# Side-chain swaps in a minibinder for a Hymenobacter polynucleotide kinase

The target is a polynucleotide kinase from Hymenobacter, or possibly one domain of it.

Target sequence: MVILLDLDGVLITTPHWRAVENEPDGFFKFDARATANLATILAETNAALVLTTSHRINHSLAEWAAFFQIRGLAPAAISKVNDRTTLPPAGSRADEVAAWVAAHGTLANYVVLDDDLSLHGLPPAIKSRCVITKPLLGLDADATQQALHILRSYPALPIL

Starting 66-residue minibinder: YLDFDDFDEDEMEEMFYYFIKYGYTDDELEEIFRRLMEEADPDDEDDVRRLYRYIRRRLRRYRRLQ

Structure prediction before any mutation:
């Protein structure tokens, strides 16, 4: 089971007009409710994380593992959606997700947790596995139930 | 970082369209602003309340016109 995970608008729910607070490790504080909900999903599914967040380019996988551990999160594994080292263009999230699915996920049981509205443009087979969050709520109870429902089902057949 | 004492109508209108974009319900708005009030410094509380009243009123007007 795999979670394609964004942070802004999912675990980081600070309004865009406010600065995000940091934890003592120097990385952003996660919303407590959203973090507890992700911890529940991880405990129930033993899922790996695939980082889609634009912040992924700034840190190694070892640093990401430490950031999650300090915040009480224990994913089975962590990887990045791609090997990009520069900031992805605005609106490119759907393309990054589709490319990952084409390469890795057509037979994988996955869910996408992300607030990026470009995801509405994905093919139905991929879009049906997206939980598009409302950024000031993030990974709330409703989004958590949608994610668990998706992960408890097999992926749809690939669209040719 | 915005200074809540200086929110003008243009800034509040920009925030209104942000809330339209994501389709927040009235209950969701109340929860969001309750949490913002819990995190606010005492000096900012009146501005958070003013923003909430503006957004709520503006959304109701918008919905009537739809």
């Amino acid at each position: 089971m795999v979670i394609l995970l964004d942070l802004d608008g999912v675990l980081i729910t600070t309004p865009h007009w406010r600065a995000v607070e940091n934890e003592p490790d120097g990385f952003f504080k996660f919303d407590a409710r959203a973090t507890a909900n992700l911890a529940t999903i991880l405990a129930e599914t033993n899922a790996a994380l695939v980082l889609t967040t634009s912040h992924r380019i700034n840190h190694s996988l070892a640093e990401w593992a430490a950031f999650f551990q300090i915040r009480g999160l224990a994913p089975a594994a962590i990887s990045k959606v791609n090997d990009r080292t520069t900031l992805p263009p605005a609106g490119s999230r759907a393309d990054e997700v589709a490319a990952w699915v084409a390469a890795h996920g057509t037979l994988a049981n996955y869910v996408v947790l992300d607030d990026d509205l470009s995801l509405h443009g994905l093919p139905p087979a991929i879009k049906s596995r997206c939980v598009i969050t409302k950024p000031l709520l993030g990974l709330d109870a409703d989004a958590t139930q949608q994610a668990l429902h998706i992960l408890r089902s097999y992926p749809a057949l690939p669209i040719l | 970082y915005l200074d809540f004492d200086d929110f003008d109508e243009d800034e509040m209108e920009e925030m209104f369209y942000y809330f339209i974009k994501y389709g927040y319900t009235d209950d969701e708005l109340e929860e969001i602003f309750r949490r913002l009030m819990e995190e606010a410094d005492p000096d900012d509380e009146d501005d958070v309340r003013r923003l909430y009243r503006y957004i709520r009123r503006r959304l109701r007007r918008y919905r009537r016109l739809q």

The site is mostly loops, including target Pro15 to Arg18 and Thr133 to Leu137, with Arg33 and Leu117 in helices. All structures here are modeled, and the effects on binding are estimates that no experiment has tested. Each design makes swaps in the parent, the best binder so far.

## The binder's opening loop and first helix

Benchmarked against the parent, the Tyr1Phe design ranks about equally for predicted binding. Tyrosine rests against target Ala19, while phenylalanine, lacking the hydroxyl, lies against target Arg18. The terminal ring seems to trade one neighbor for another, and the parent stays.

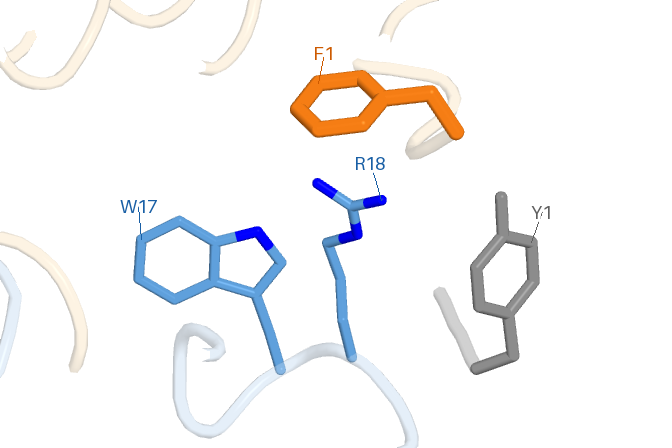
Tyr1Phe near target Trp17 and Arg18, with the old binder overlaid on the new pose, the old side chain gray, the new one orange and target residues blue. Only one of the repeated predictions is pictured each time, with dashes for its possible hydrogen bonds; only those that persist from model to model count as bonds in the text.

The Tyr22Trp design is predicted to bind about as strongly as the parent. In the first helix, tyrosine meets target Leu117 and Pro135. Tryptophan keeps both and reaches target Lys134, so there appears to be room for a larger ring but no reward. Tyr22 stays.

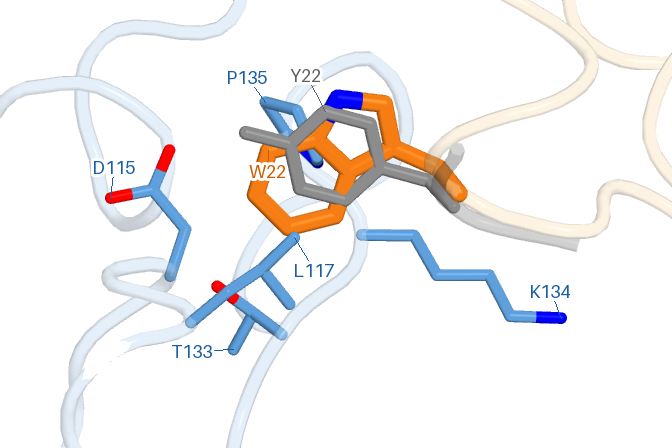
Tyr22Trp with target Leu117, Lys134 and Pro135.

## The two helices and the loop between them

With Phe19Trp and Glu28Thr in place, the modeled target is engaged far worse than by the parent. Binder Phe19 lies against target Trp17 and Leu136, while binder Glu28 touches target Leu137 and forms a salt bridge with Lys134. The new design cannot be placed reliably. Extra bulk or lost charge could be responsible, and neither swap is kept.

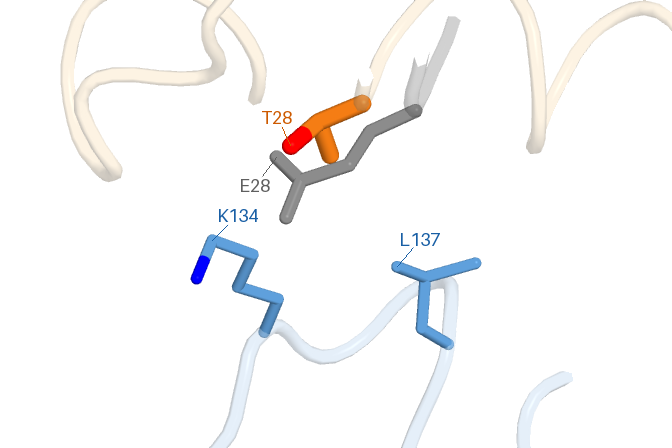
Glu28Thr with target Lys134 and Leu137.

Phe19Tyr with Ile32Tyr, compared with the parent, is predicted to reduce affinity sharply. Binder residue 19 keeps target Leu136 but loses Trp17, and residue 32 keeps Leu136 but exchanges Leu137 for Pro15. Larger, more polar side chains may fit this greasy patch poorly, though the swaps cannot be judged separately. Both are dropped.

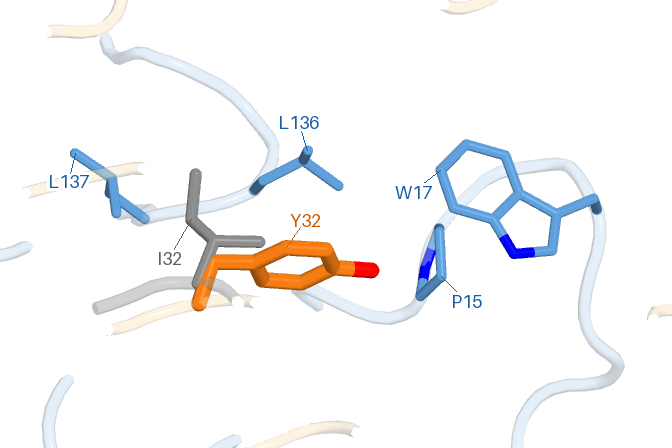
Ile32Tyr with target Pro15, Trp17, Leu136 and Leu137.

Following Glu28Asp and Arg35His, the modeled complex shows greatly impaired binding. Aspartate retains the salt bridge to target Lys134 and the contact with Leu137. Histidine, shorter than arginine and mostly neutral, gives up a salt bridge to target Asp31 and only grazes Asp31 and Arg33. The contacts change more at position 35, but that alone cannot assign blame. The parent stays.

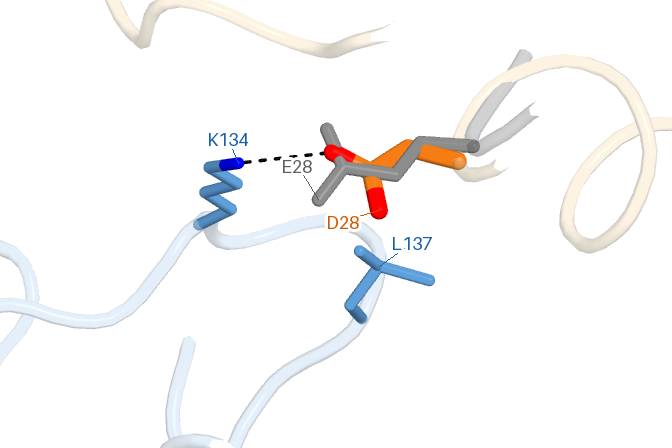
Glu28Asp with target Lys134 and Leu137.

Set against the parent, the design with Phe7Met and Gly23Tyr ranks far lower for predicted binding. Binder Phe7 only brushes target Trp17, whereas the backbone of Gly23, between the helices, hydrogen-bonds to target Lys134. No dependable pose emerges after the swaps. Glycine allows turns that other residues resist, which may matter here, but Phe7Met could also contribute. Both are discarded.

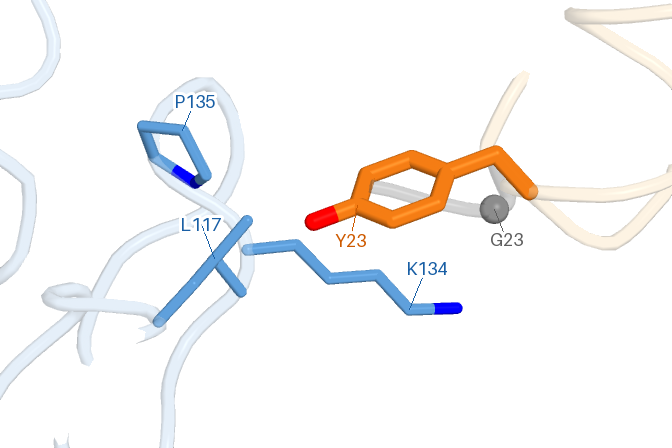
Gly23Tyr with target Leu117, Lys134 and Pro135.

## The edges of the interface

The Lys21Arg design is expected to bind about as strongly as the parent. Either side chain leans on target Leu117, plausibly through the carbon stretch below its positive tip, so they seem interchangeable. Lys21 stays.

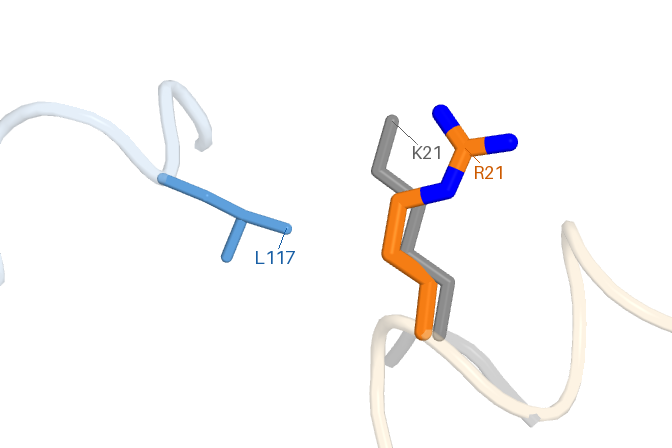
Lys21Arg with target Leu117.

With Glu39Asn in place, the target is predicted to be engaged about as well as by the parent. Glutamate makes only glancing contact with target Arg18, and the shorter, neutral asparagine has no lasting partner. There seems to be little to lose here in this parent, which is retained.

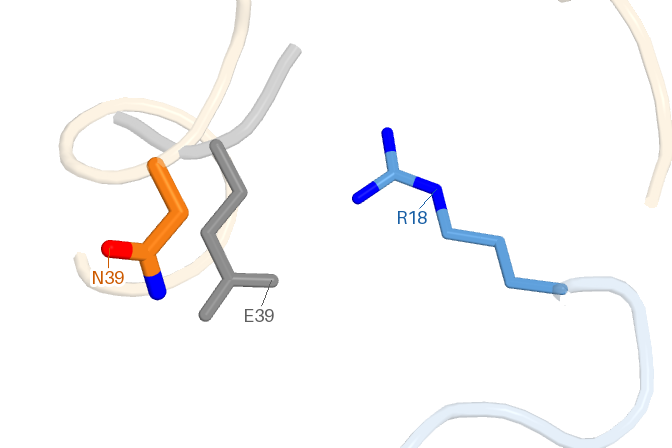
Glu39Asn with target Arg18.

## The faces toward target Trp17 and Leu137

Leu2Ile with Ile32Val, compared with the parent, is predicted to enhance affinity. Binder residue 2 loses its contact with target Trp17, while valine, one carbon smaller than isoleucine, still meets target Leu136 and Leu137. Binder Glu31 now touches target Leu137 and binder Arg35 lies against target Arg33, although binder Glu39 approaches the like-charged target Asp31. A smaller residue 32 may let the second helix settle differently, but neither swap is isolated. Both enter the new parent.

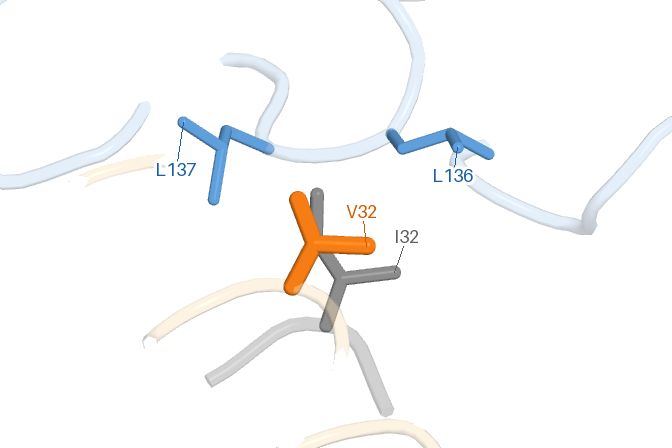
Ile32Val with target Leu136 and Leu137.

Following Met15Val, the modeled complex shows essentially unchanged binding. Flexible methionine and short, branched valine both touch target Trp17, suggesting that either nonpolar shape serves. The binder keeps Met15.

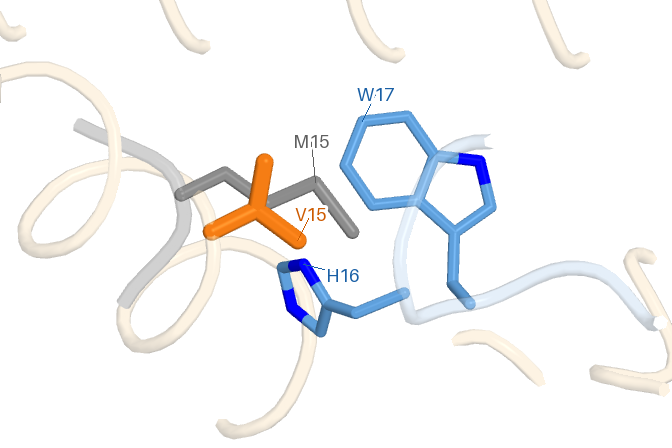
Met15Val with target His16 and Trp17.

Benchmarked against the parent, the Glu28Arg design ranks far lower for predicted binding. Glutamate's salt bridge to target Lys134 and its contact with Leu137 disappear, arginine finds no stable partner, and the binder adopts another pose. Replacing an acid with a positive charge beside a lysine probably turns attraction into repulsion. The swap is dropped.

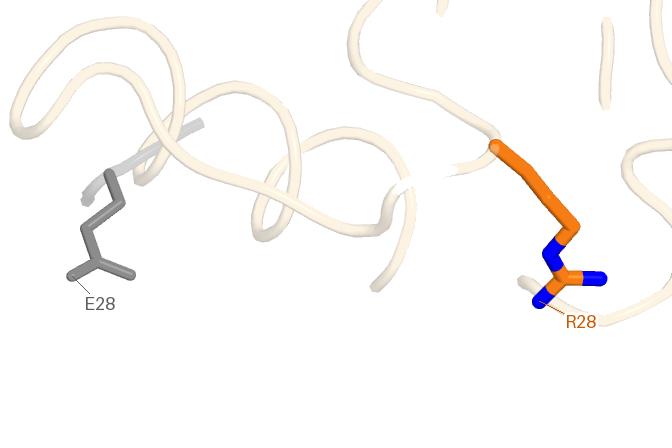
Glu28Arg, with the old binder overlaid on the new pose and no target residue near enough to draw.

The Glu28Asp design is predicted to bind more strongly than the parent. The shorter acid keeps its hold on target Lys134 and Leu137, despite nearing the negative target Asp140. Binder Tyr24 gains contact with target Pro135, and binder Arg35 now lies against target Leu137 and hydrogen-bonds to its backbone. These gains apparently outweigh what binder residues lose: Tyr18's contact with target His16, Gly23's hydrogen bond to target Lys134, and Glu31's salt bridge to target Arg33.

Asp28 is carried forward. Its result points to Arg35His as the liability in the earlier pairing, although that design had a different parent.

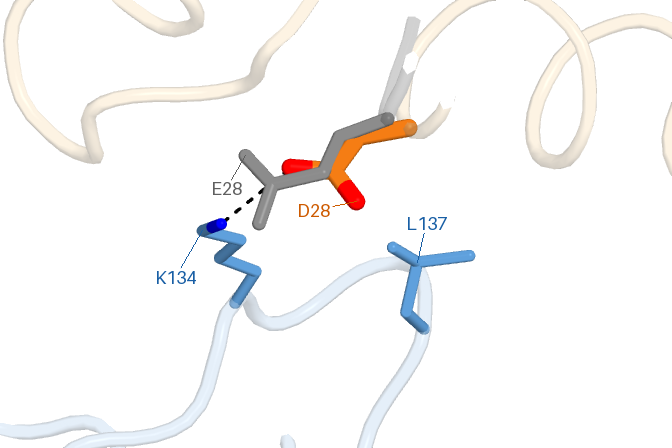
Glu28Asp with target Lys134 and Leu137.

## Around target Arg18 and Leu136

With Tyr1Phe and Leu36Glu in place, the modeled target is engaged worse than by the parent. Binder residue 1 adds target Trp17 to its Arg18 contact. Leu36 touches target Trp17; glutamate keeps that contact, hydrogen-bonds to Trp17, reaches Pro15 and forms a salt bridge with Arg18. Binder Glu31 and Arg35 regain salt bridges to target Arg33 and Asp31, respectively, but Arg35 loses its packing against Arg33 and its whole grip on Leu137. The parent stays.

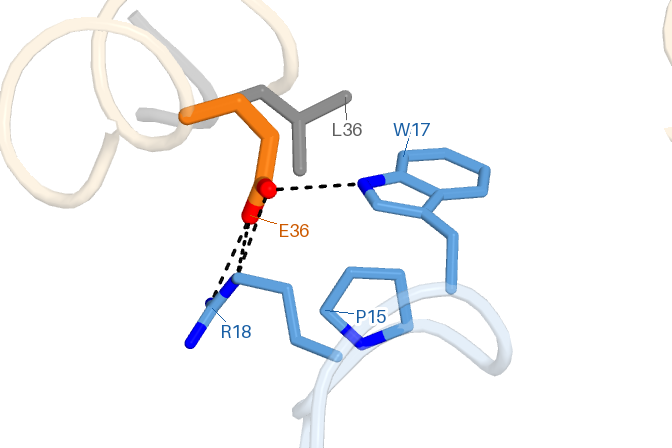
Leu36Glu with target Pro15, Trp17 and Arg18.

Leu36Glu alone, compared with the parent, is predicted to reduce affinity, so the loss does not require Tyr1Phe. Glutamate again touches target Pro15 and Trp17 and pairs with Arg18, and binder Arg35 again lets go of target Leu137. The salt bridge may not repay that loss, or the cost of stripping water from an acid beside nonpolar rings. Leu36 stays.

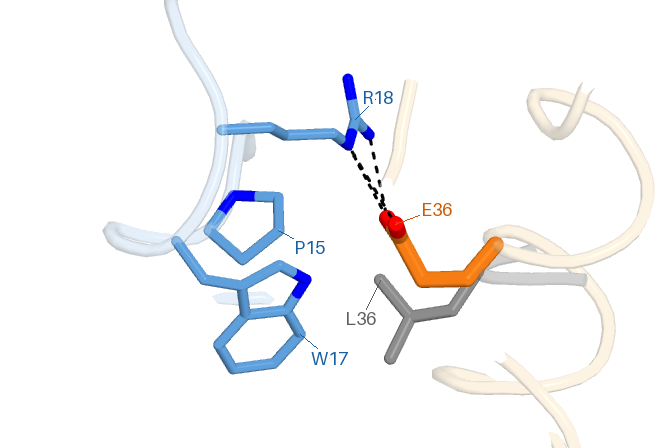
Leu36Glu alone with target Pro15, Trp17 and Arg18.

Following Tyr18Met, the modeled complex shows improved binding. Tyrosine touches target Pro135 and Leu136, whereas methionine touches only Leu136. Nearby, binder Tyr22 gains a hydrogen bond to the backbone of target Asp115 and a contact with Lys134. The slimmer side chain may let its neighbor seat better. This design becomes the parent.

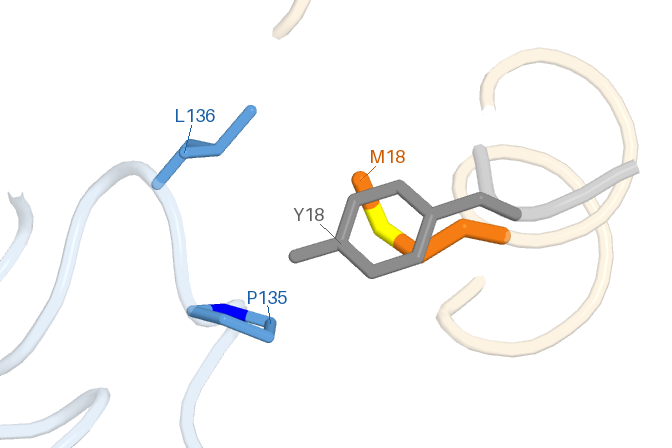
Tyr18Met with target Pro135 and Leu136.

Set against the parent, the design with Leu36Glu and Glu39Tyr ranks lower for predicted binding. Glu36 keeps leucine's contacts with target Pro15 and Trp17, adds a hydrogen bond to Trp17, and replaces a backbone hydrogen bond to Arg18 with a salt bridge. Binder Glu39, which pairs with target Arg18 in this parent, becomes a tyrosine that merely rests against it. Binder Arg35 gains a salt bridge to target Asp31 but loses its hydrogen bond to Leu137, as in every Leu36Glu design. Neither swap is kept.

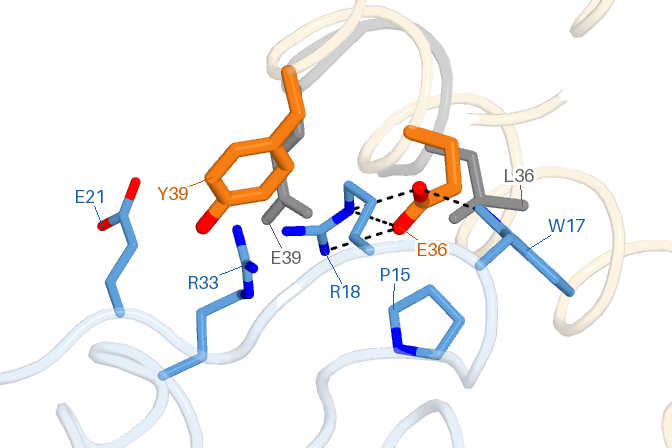
Leu36Glu and Glu39Tyr with target Pro15, Trp17, Arg18 and Arg33.

## What this target wants

The best design overall carries Leu2Ile, Tyr18Met, Glu28Asp and Ile32Val. It is predicted to bind far better than the starting binder, with a confidently modeled interface.

Final sequence: YIDFDDFDEDEMEEMFYMFIKYGYTDDDLEEVFRRLMEEADPDDEDDVRRLYRYIRRRLRRYRRLQ

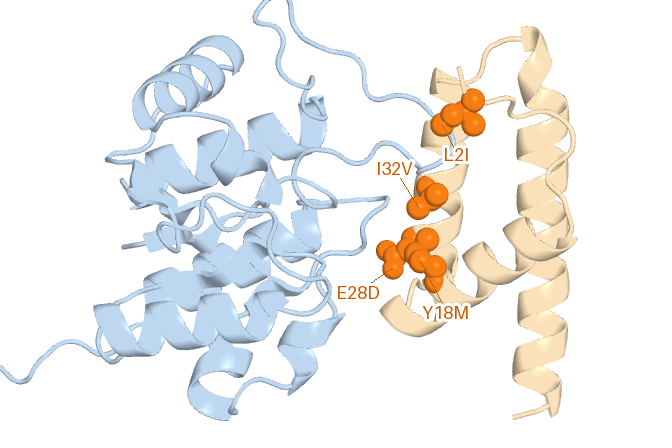
The whole final complex, with the target pale blue, the binder pale orange and side chains that differ from the start as orange spheres.

The predictions favor nonpolar cover for target Leu136 and Leu137, supplied by binder Met18, Phe19 and Val32, and for target Trp17, supplied by binder Phe4, Phe7, Met15 and Leu36. Binder Tyr22 and Tyr24 combine ring contacts with hydrogen bonds to the target backbone at Asp115 and Leu136. Position 28 favors an acid, preferably aspartate, facing target Lys134, and position 35 appears to suit an arginine that reaches the backbone of target Leu137. Binder positions 1, 15, 21 and 22 tolerate the similar side chains tried.

The predictions argue against a positive charge at binder position 28 and against glutamate at 36, even though it makes a salt bridge. Larger rings at 19 and 32, histidine at 35 and replacing Gly23 also warrant caution, though each appears only in paired swaps.